The target is a 4-alpha-glucanotransferase from the PACMAD clade of grasses, or possibly one domain of it: MITMKTSMQVMQELGLIGLRIQRMPSEPNLEFGIPSQYSYMTVCAPSCHDCSTLRAWWEEDEGRRSRFYKTVVGSDEEPPSRCTPEVVHFIVQQHFDAPSMWAIFPLQDLLALKDKYTTRPAPEETINDPTNPKHYWRFRVHVTLESLLNDKDIQATIKDLVTSSGRSFPGKKAEGADESGEKLSKVQLNGKA

Our starting design is a 63-residue minibinder: SEIIVQARRVDENDKHLDVHVIARQNPDRTTIITFNSDGVPPFSDEEIAQLLRLAAEILRNIL

The two are predicted to dock like this:
Amino acid sequence: MITMKTSMQVMQELGLIGLRIQRMPSEPNLEFGIPSQYSYMTVCAPSCHDCSTLRAWWEEDEGRRSRFYKTVVGSDEEPPSRCTPEVVHFIVQQHFDAPSMWAIFPLQDLLALKDKYTTRPAPEETINDPTNPKHYWRFRVHVTLESLLNDKDIQATIKDLVTSSGRSFPGKKAEGADESGEKLSKVQLNGKA
Amino acid sequence: SEIIVQARRVDENDKHLDVHVIARQNPDRTTIITFNSDGVPPFSDEEIAQLLRLAAEILRNIL
Repeated sequence: MITMKTSMQVMQELGLIGLRIQRMPSEPNLEFGIPSQYSYMTVCAPSCHDCSTLRAWWEEDEGRRSRFYKTVVGSDEEPPSRCTPEVVHFIVQQHFDAPSMWAIFPLQDLLALKDKYTTRPAPEETINDPTNPKHYWRFRVHVTLESLLNDKDIQATIKDLVTSSGRSFPGKKAEGADESGEKLSKVQLNGKA
Repeated sequence: SEIIVQARRVDENDKHLDVHVIARQNPDRTTIITFNSDGVPPFSDEEIAQLLRLAAEILRNIL
């Protein structure tokens, strides 16, 4: 097994960058992290592989999603019991917009931006569910590689989040985009560098 | 700027595959999309190659 460390992993090991998982804030007086308030020297994520997906987390606890609506969304309205694309979009956008140096998104959380990827019960999407040892075998077959490659709608949705938050490559702007850079990205990606 | 796409098997039985996609901008904010999958049998080399191609294509379209 070959293991590689990134700059992020080194900075975490040296205590130079803090981890911010919204559902697990380190502040004792907060139940939920507020991504707009994170510092630059952080890694933010709506979920992690050691915990349930965003959908599962939302759907498993009625009281918690009500508190999330009141304290994070700022709404006294009843939240949807299902983790709808609108709920996913709000949370994912909060993390894209955060000032954190690194924003990490499990693919399953991004796919939930569209209803077509949320037709299975949320517990079946969890990659690592410590309460169900048989759950392992299901996640590999949820989404085919070809369907993701051909889904221009989900790609456009994610692209809009990336560009509007200013996290795109320097050759792509959130607004007033620079027209150059298209070919450069493809050359660098295919490992031909 | 650069895009780094890599796959790492996270346990010795090859049941867990992390696909890390790192898009670096000059010292600004970086987006990482992770794909984790647990499975038996282990991912084949063809499946890994397709996951890397998918990640690369999505990144070219969204970043």

The site centers on an exposed strand edge. The binder's third strand lies along it, with Thr30, Ile32 and Thr34 making backbone hydrogen bonds to the target's Met101, Ala103, Phe105 and Leu107. Alongside, the binder's helix and tail cover a hydrophobic patch formed by the target's Leu145, Leu149, Ile158 and Val162, and binder loops meet the target loop around Arg167 and Phe169.

Every complex here is a computed model, and every binding outcome is a prediction rather than a measurement. We compare each mutant of the binder with the baseline, the best design so far.

## Position 43

We change phenylalanine 43 to tyrosine, and predicted binding is about the same. This loop residue has no stable contact to begin with, and tyrosine only grazes the target's Val141, so the added hydroxyl seems to have little to do. We keep phenylalanine.

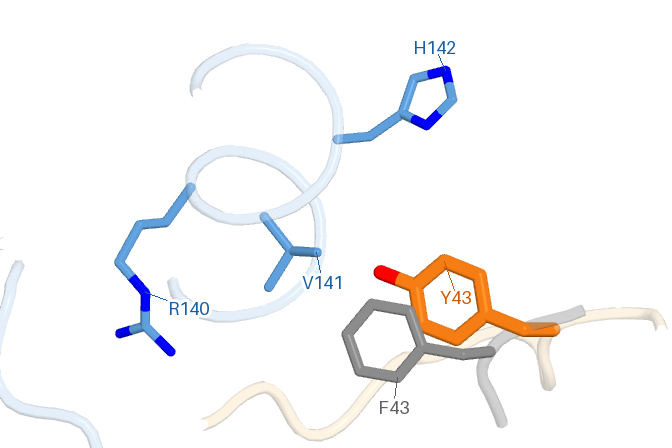
Phenylalanine 43 (gray) to tyrosine (orange), with the target's Arg140, Val141 and His142 in blue. Each close-up shows one of several predicted models, with close polar atoms joined by dashes; some don't hold up in repeat predictions, and the text doesn't count them.

## Positions 14, 35, 41 and 61

Together, aspartate 14 to proline, phenylalanine 35 to histidine, proline 41 to tryptophan and asparagine 61 to glycine are expected to hurt. The mutant cannot be placed reliably, so we have only the old contacts to go on. In the baseline, which we keep, Phe35 rests on the target's Leu107 and Asn61 hydrogen-bonds to its Gln155. Histidine is more polar, and glycine removes a side chain and tends to loosen helices. Either could contribute, as could the two loop mutations.

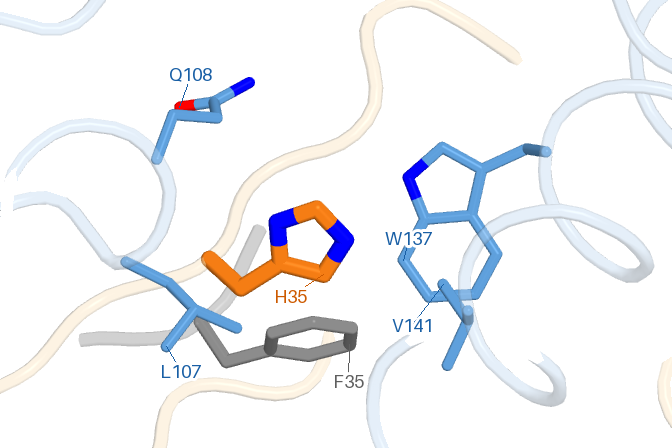
Phenylalanine 35 to histidine, with the target's Leu107, Gln108, Trp137 and Val141.

## Position 62

Changing isoleucine 62 to tyrosine is also expected to hurt. Isoleucine sits at the end of the binder's helix against the target's Gln155 and Ile158, whereas the mutant finds no convincing placement. A long aromatic side chain may be too bulky here, and isoleucine stays.

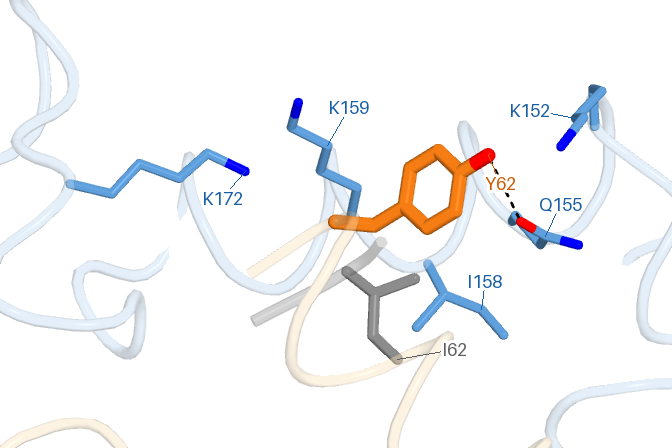
Isoleucine 62 to tyrosine, near the target's Gln155, Ile158 and Lys159.

## Positions 30 and 34

Now we pair threonine 30 to valine with threonine 34 to glutamate, and the combination is expected to help. Both strand positions keep their backbone bonds. Val30 lies on the target's Trp102 as threonine did, but offers it a methyl in place of a hydroxyl. The longer Glu34 reaches the target's Ile104. The binder also shifts, gaining loop contacts with the target's Arg138 and Arg167. We cannot divide the credit, and both mutations enter the baseline.

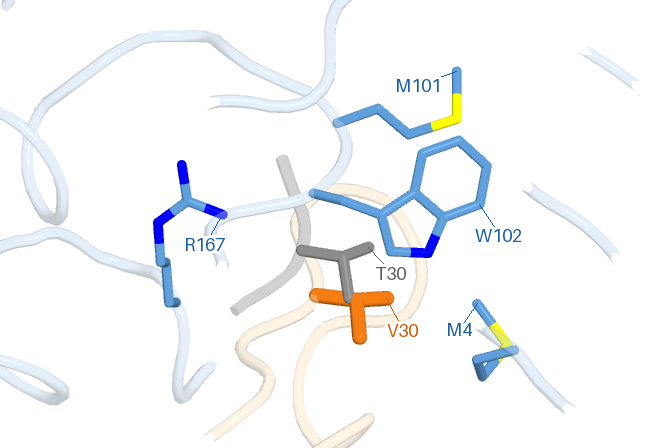
Threonine 30 to valine, with the target's Met4, Met101, Trp102 and Arg167.

## Positions 27, 34, 57 and 58

This mutant carries proline 27 to methionine, glutamate 34 to aspartate, glutamate 57 to tyrosine and isoleucine 58 to leucine. It is expected to hurt badly, and we drop it. With no trustworthy complex, the causes are guesses. Aspartate may be too short to reach the target's Ile104, and it suits strands poorly. The helix mutations also reshape the face that meets the target's Leu145, Leu148 and Leu149.

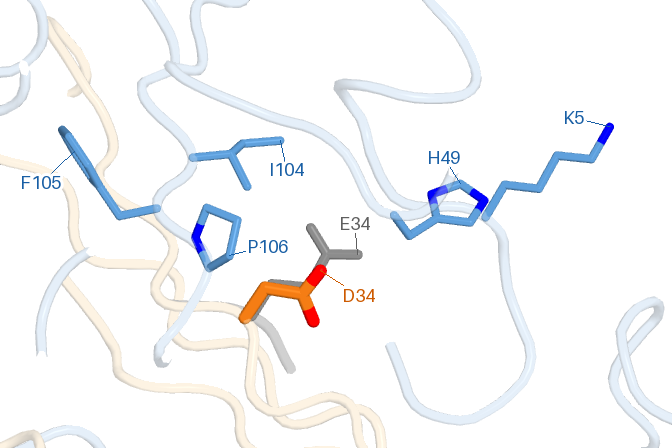
Glutamate 34 to aspartate, near the target's Lys5, His49 and Ile104.

## Positions 6 and 29

Combining glutamine 6 to arginine with arginine 29 to glutamine is expected to hurt. Position 6 hardly meets the target either way. The binder's Arg29 sits near a like charge, the target's Arg167, yet hydrogen-bonds to the target backbone at Phe96, Asp97, Ala98 and Ser165. Glutamine bonds to the target's Pro99 and Ser100 instead. Arginine's network may be worth more than the repulsion costs, and the baseline stands.

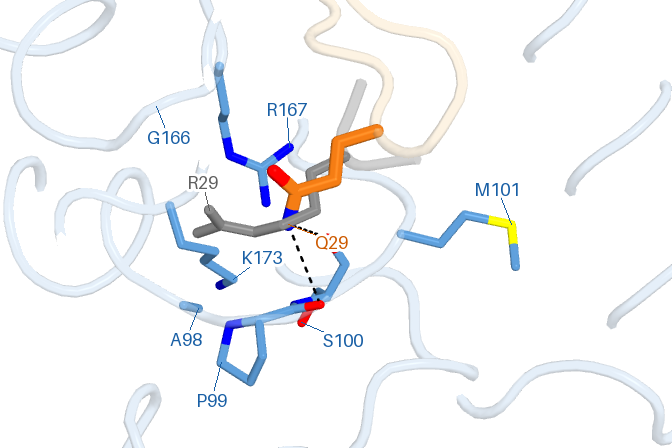
Arginine 29 to glutamine, near the target's Ala98, Pro99, Ser100 and Arg167.

## Position 28

On its own, aspartate 28 to glycine is expected to hurt. The backbone bond to the target's Tyr40 survives, but the binder's nearby Asn26 loses hold of the target's Arg167 and Phe169, while other binder residues pick them up. Glycine's flexibility may unsettle this loop, so we retain aspartate.

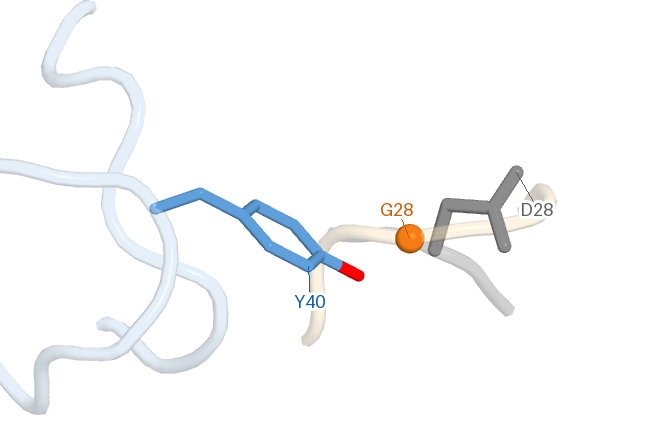
Aspartate 28 to glycine, beside the target's Tyr40.

## Positions 24, 25, 37 and 40

Next come arginine 24 to valine, glutamine 25 to threonine, serine 37 to valine and valine 40 to serine, a set expected to hurt. Thr25 gains a hydrogen bond to the backbone of the target's Arg167, but position 37 leaves the target's Trp137, and position 40 no longer brushes its Arg138. These mixed changes reveal no single cause, and we keep none of the mutations.

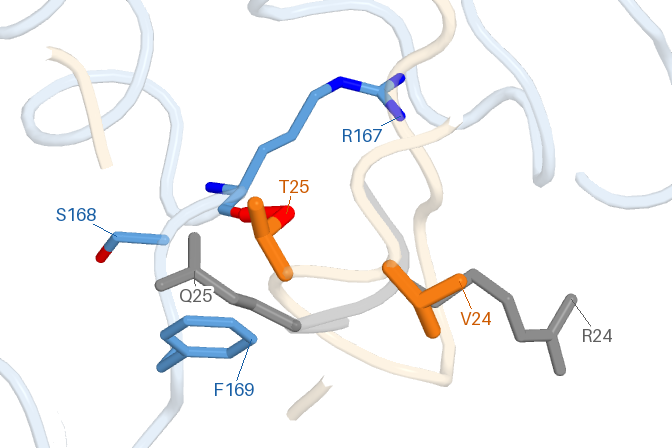
Glutamine 25 to threonine and arginine 24 to valine, with the old binder laid onto the new pose beside the target's Arg167, Ser168 and Phe169.

## Position 32

Trimming isoleucine 32 to valine is expected to hurt. Valine preserves the strand pairing and the contacts with the target's Trp102 and Ile104, but it no longer reaches the target's Met8. That loss, along with some hydrogen bonds from the binder's loops, may explain the cost in this pose. The baseline is unchanged.

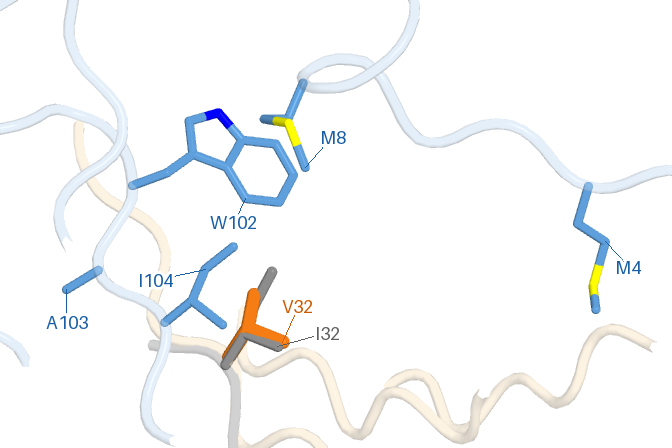
Isoleucine 32 to valine, near the target's Met8, Trp102 and Ile104.

## Position 63

When we change leucine 63 to phenylalanine, the mutation is expected to help. The binder's terminal residue still touches the target's Val162, and now also lies against its Phe169 and pairs with that residue's backbone. The pose shifts, and the binder's Ser1, Ile3 and Ala23 gather around the same ring. This small aromatic cluster plausibly outweighs the contacts that the binder's Asn26 gives up. Phe63 joins the baseline.

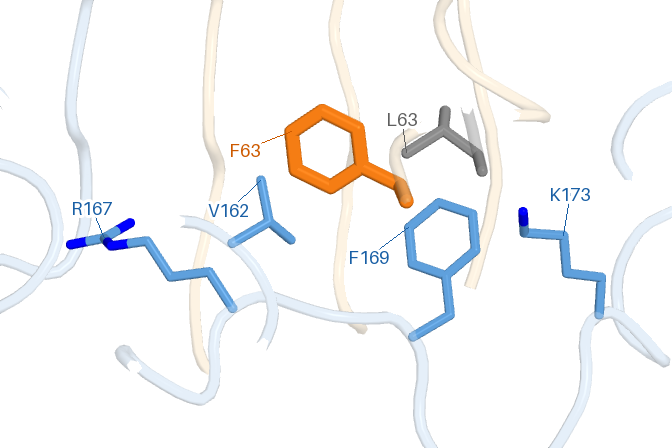
Leucine 63 to phenylalanine, near the target's Val162, Arg167 and Phe169.

## Positions 32 and 62

Here isoleucine 32 to valine comes with isoleucine 62 to valine, and the pair is expected to help. Both keep their target partners: Trp102 and Ile104 for Val32, and Gln155, Ile158 and Lys159 for Val62. The binder moves, gaining contacts with the target's Lys134 and Arg138 and losing others, including Glu34's salt bridge to the target's Lys5.

Why is Val32 acceptable now? In this baseline, isoleucine already misses the target's Met8, so shortening it may cost less. Neither valine is tested alone in this setting, and we carry both forward.

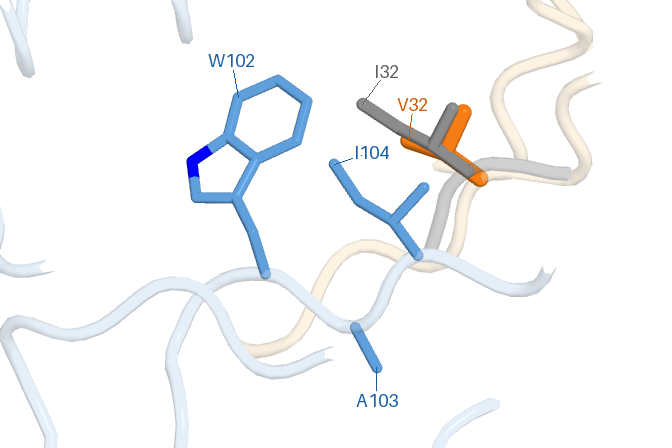
Isoleucine 32 to valine, with the target's Trp102, Ala103 and Ile104.

## Positions 2, 34, 41 and 54

Glutamate 2 to arginine, glutamate 34 to leucine, proline 41 to leucine and leucine 54 to phenylalanine are together expected to hurt severely. Position 34 loses the target's Ile104, and position 41 its backbone bond to the target's Arg138. Position 54 trades the target's Leu145 and Glu146 for Leu148 and Gln155. The larger ring may be displacing the helix, since the pose shifts too. We discard the set.

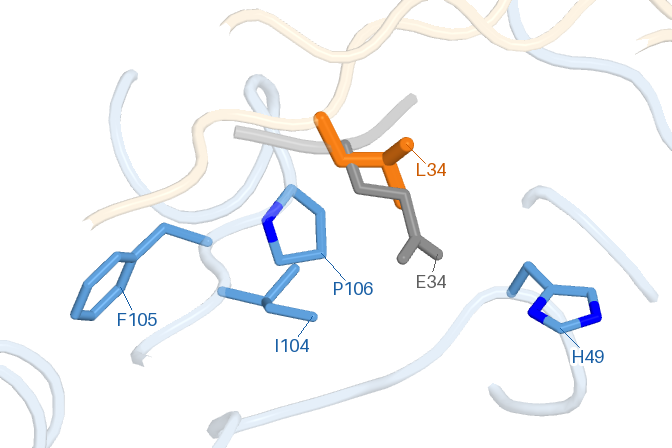
Glutamate 34 to leucine, with the target's His49, Ile104, Phe105 and Pro106.

## Positions 12 and 34

Pairing glutamate 12 to arginine with glutamate 34 to methionine is expected to hurt, so both glutamates stay. The contacts do not explain this: position 12 remains off the interface, while Met34 keeps the old partners and adds the target's His49. The loss of negative charge might matter.

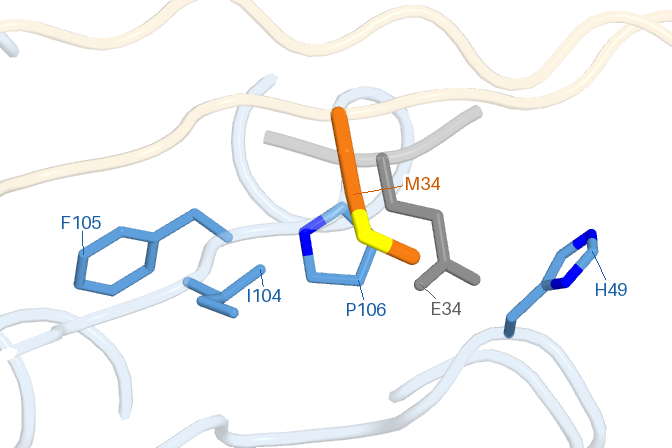
Glutamate 34 to methionine, with the target's His49, Ile104, Phe105 and Pro106.

## Positions 6 and 43

We take glutamine 6 to arginine and phenylalanine 43 to leucine, which is expected to hurt. Position 6 only skims the target's Thr6 in either form. But the binder's Phe43, idle at the start, now rests on the target's Arg138 and Val141, and leucine loses Val141. Reduced packing is a plausible cause, though Arg6 is never tested alone. The baseline holds.

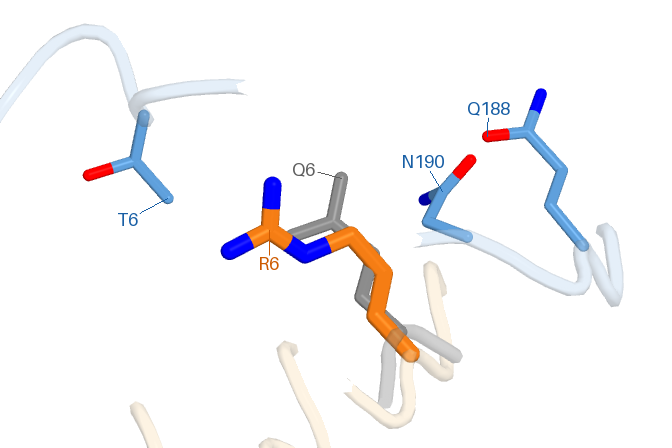
Glutamine 6 to arginine, with the target's Thr6, Gln188 and Asn190.

## Positions 3, 16, 26 and 35

This mutant combines isoleucine 3 to leucine, histidine 16 to arginine, asparagine 26 to aspartate and phenylalanine 35 to isoleucine, and the set is expected to help. Leu3 gains contact with the target's Phe169, Arg16 grazes the target's His49 and Asn128, and Asp26 has no lasting partner. Ile35, a branched residue suited to strands, keeps the target's Leu107 and Leu145 while giving up Val141. No single mutation can claim the gain, and we adopt them all.

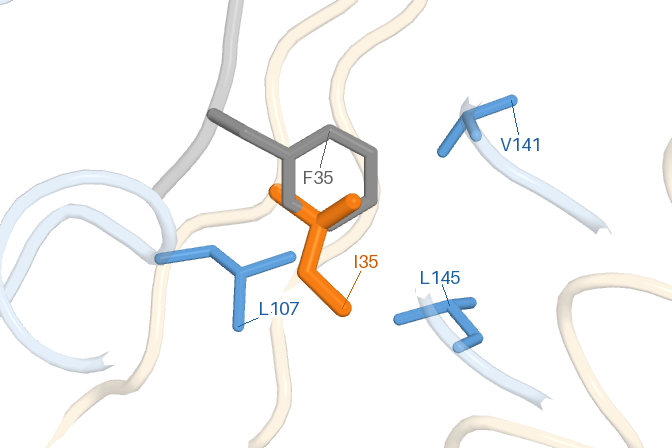
Phenylalanine 35 to isoleucine, with the target's Leu107, Val141 and Leu145.

## What the target wants

That mutant is our best design, with a confidently modeled interface and predicted binding far better than at the start: SELIVQARRVDENDKRLDVHVIARQDPDRVTVIEINSDGVPPFSDEEIAQLLRLAAEILRNVF

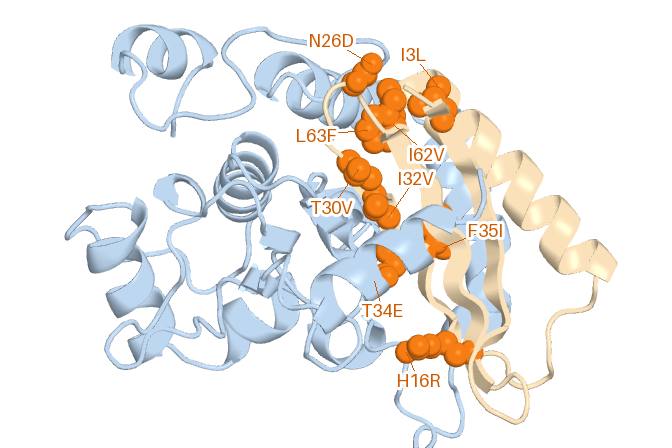
The final complex, with the target pale blue, the binder pale orange and the side chains that differ from the start as orange spheres.

The predictions favor a binder strand that pairs with the target from Met101 to Leu107. It carries branched hydrophobic side chains at binder positions 30, 32, 33 and 35, and glutamate at 34. Aspartate, leucine and methionine at 34 each appear in poorer mutants, though always with other mutations.

On the binder's helix, they favor aliphatic residues at 54, 58 and 62 against the target's hydrophobic patch, followed by phenylalanine at 63 to meet the target's Val162 and Phe169. In the binder's loops, they favor aspartate at 28, arginine at 29 for bonding to the target backbone, and probably an aromatic ring at 43 beside the target's Arg138 and Val141.

They argue against glycine at binder position 28, tyrosine at 62 and, less certainly, phenylalanine at 54. And as valine at 32 shows, a side chain disfavored in one pose can belong to a better predicted design once the binder has shifted.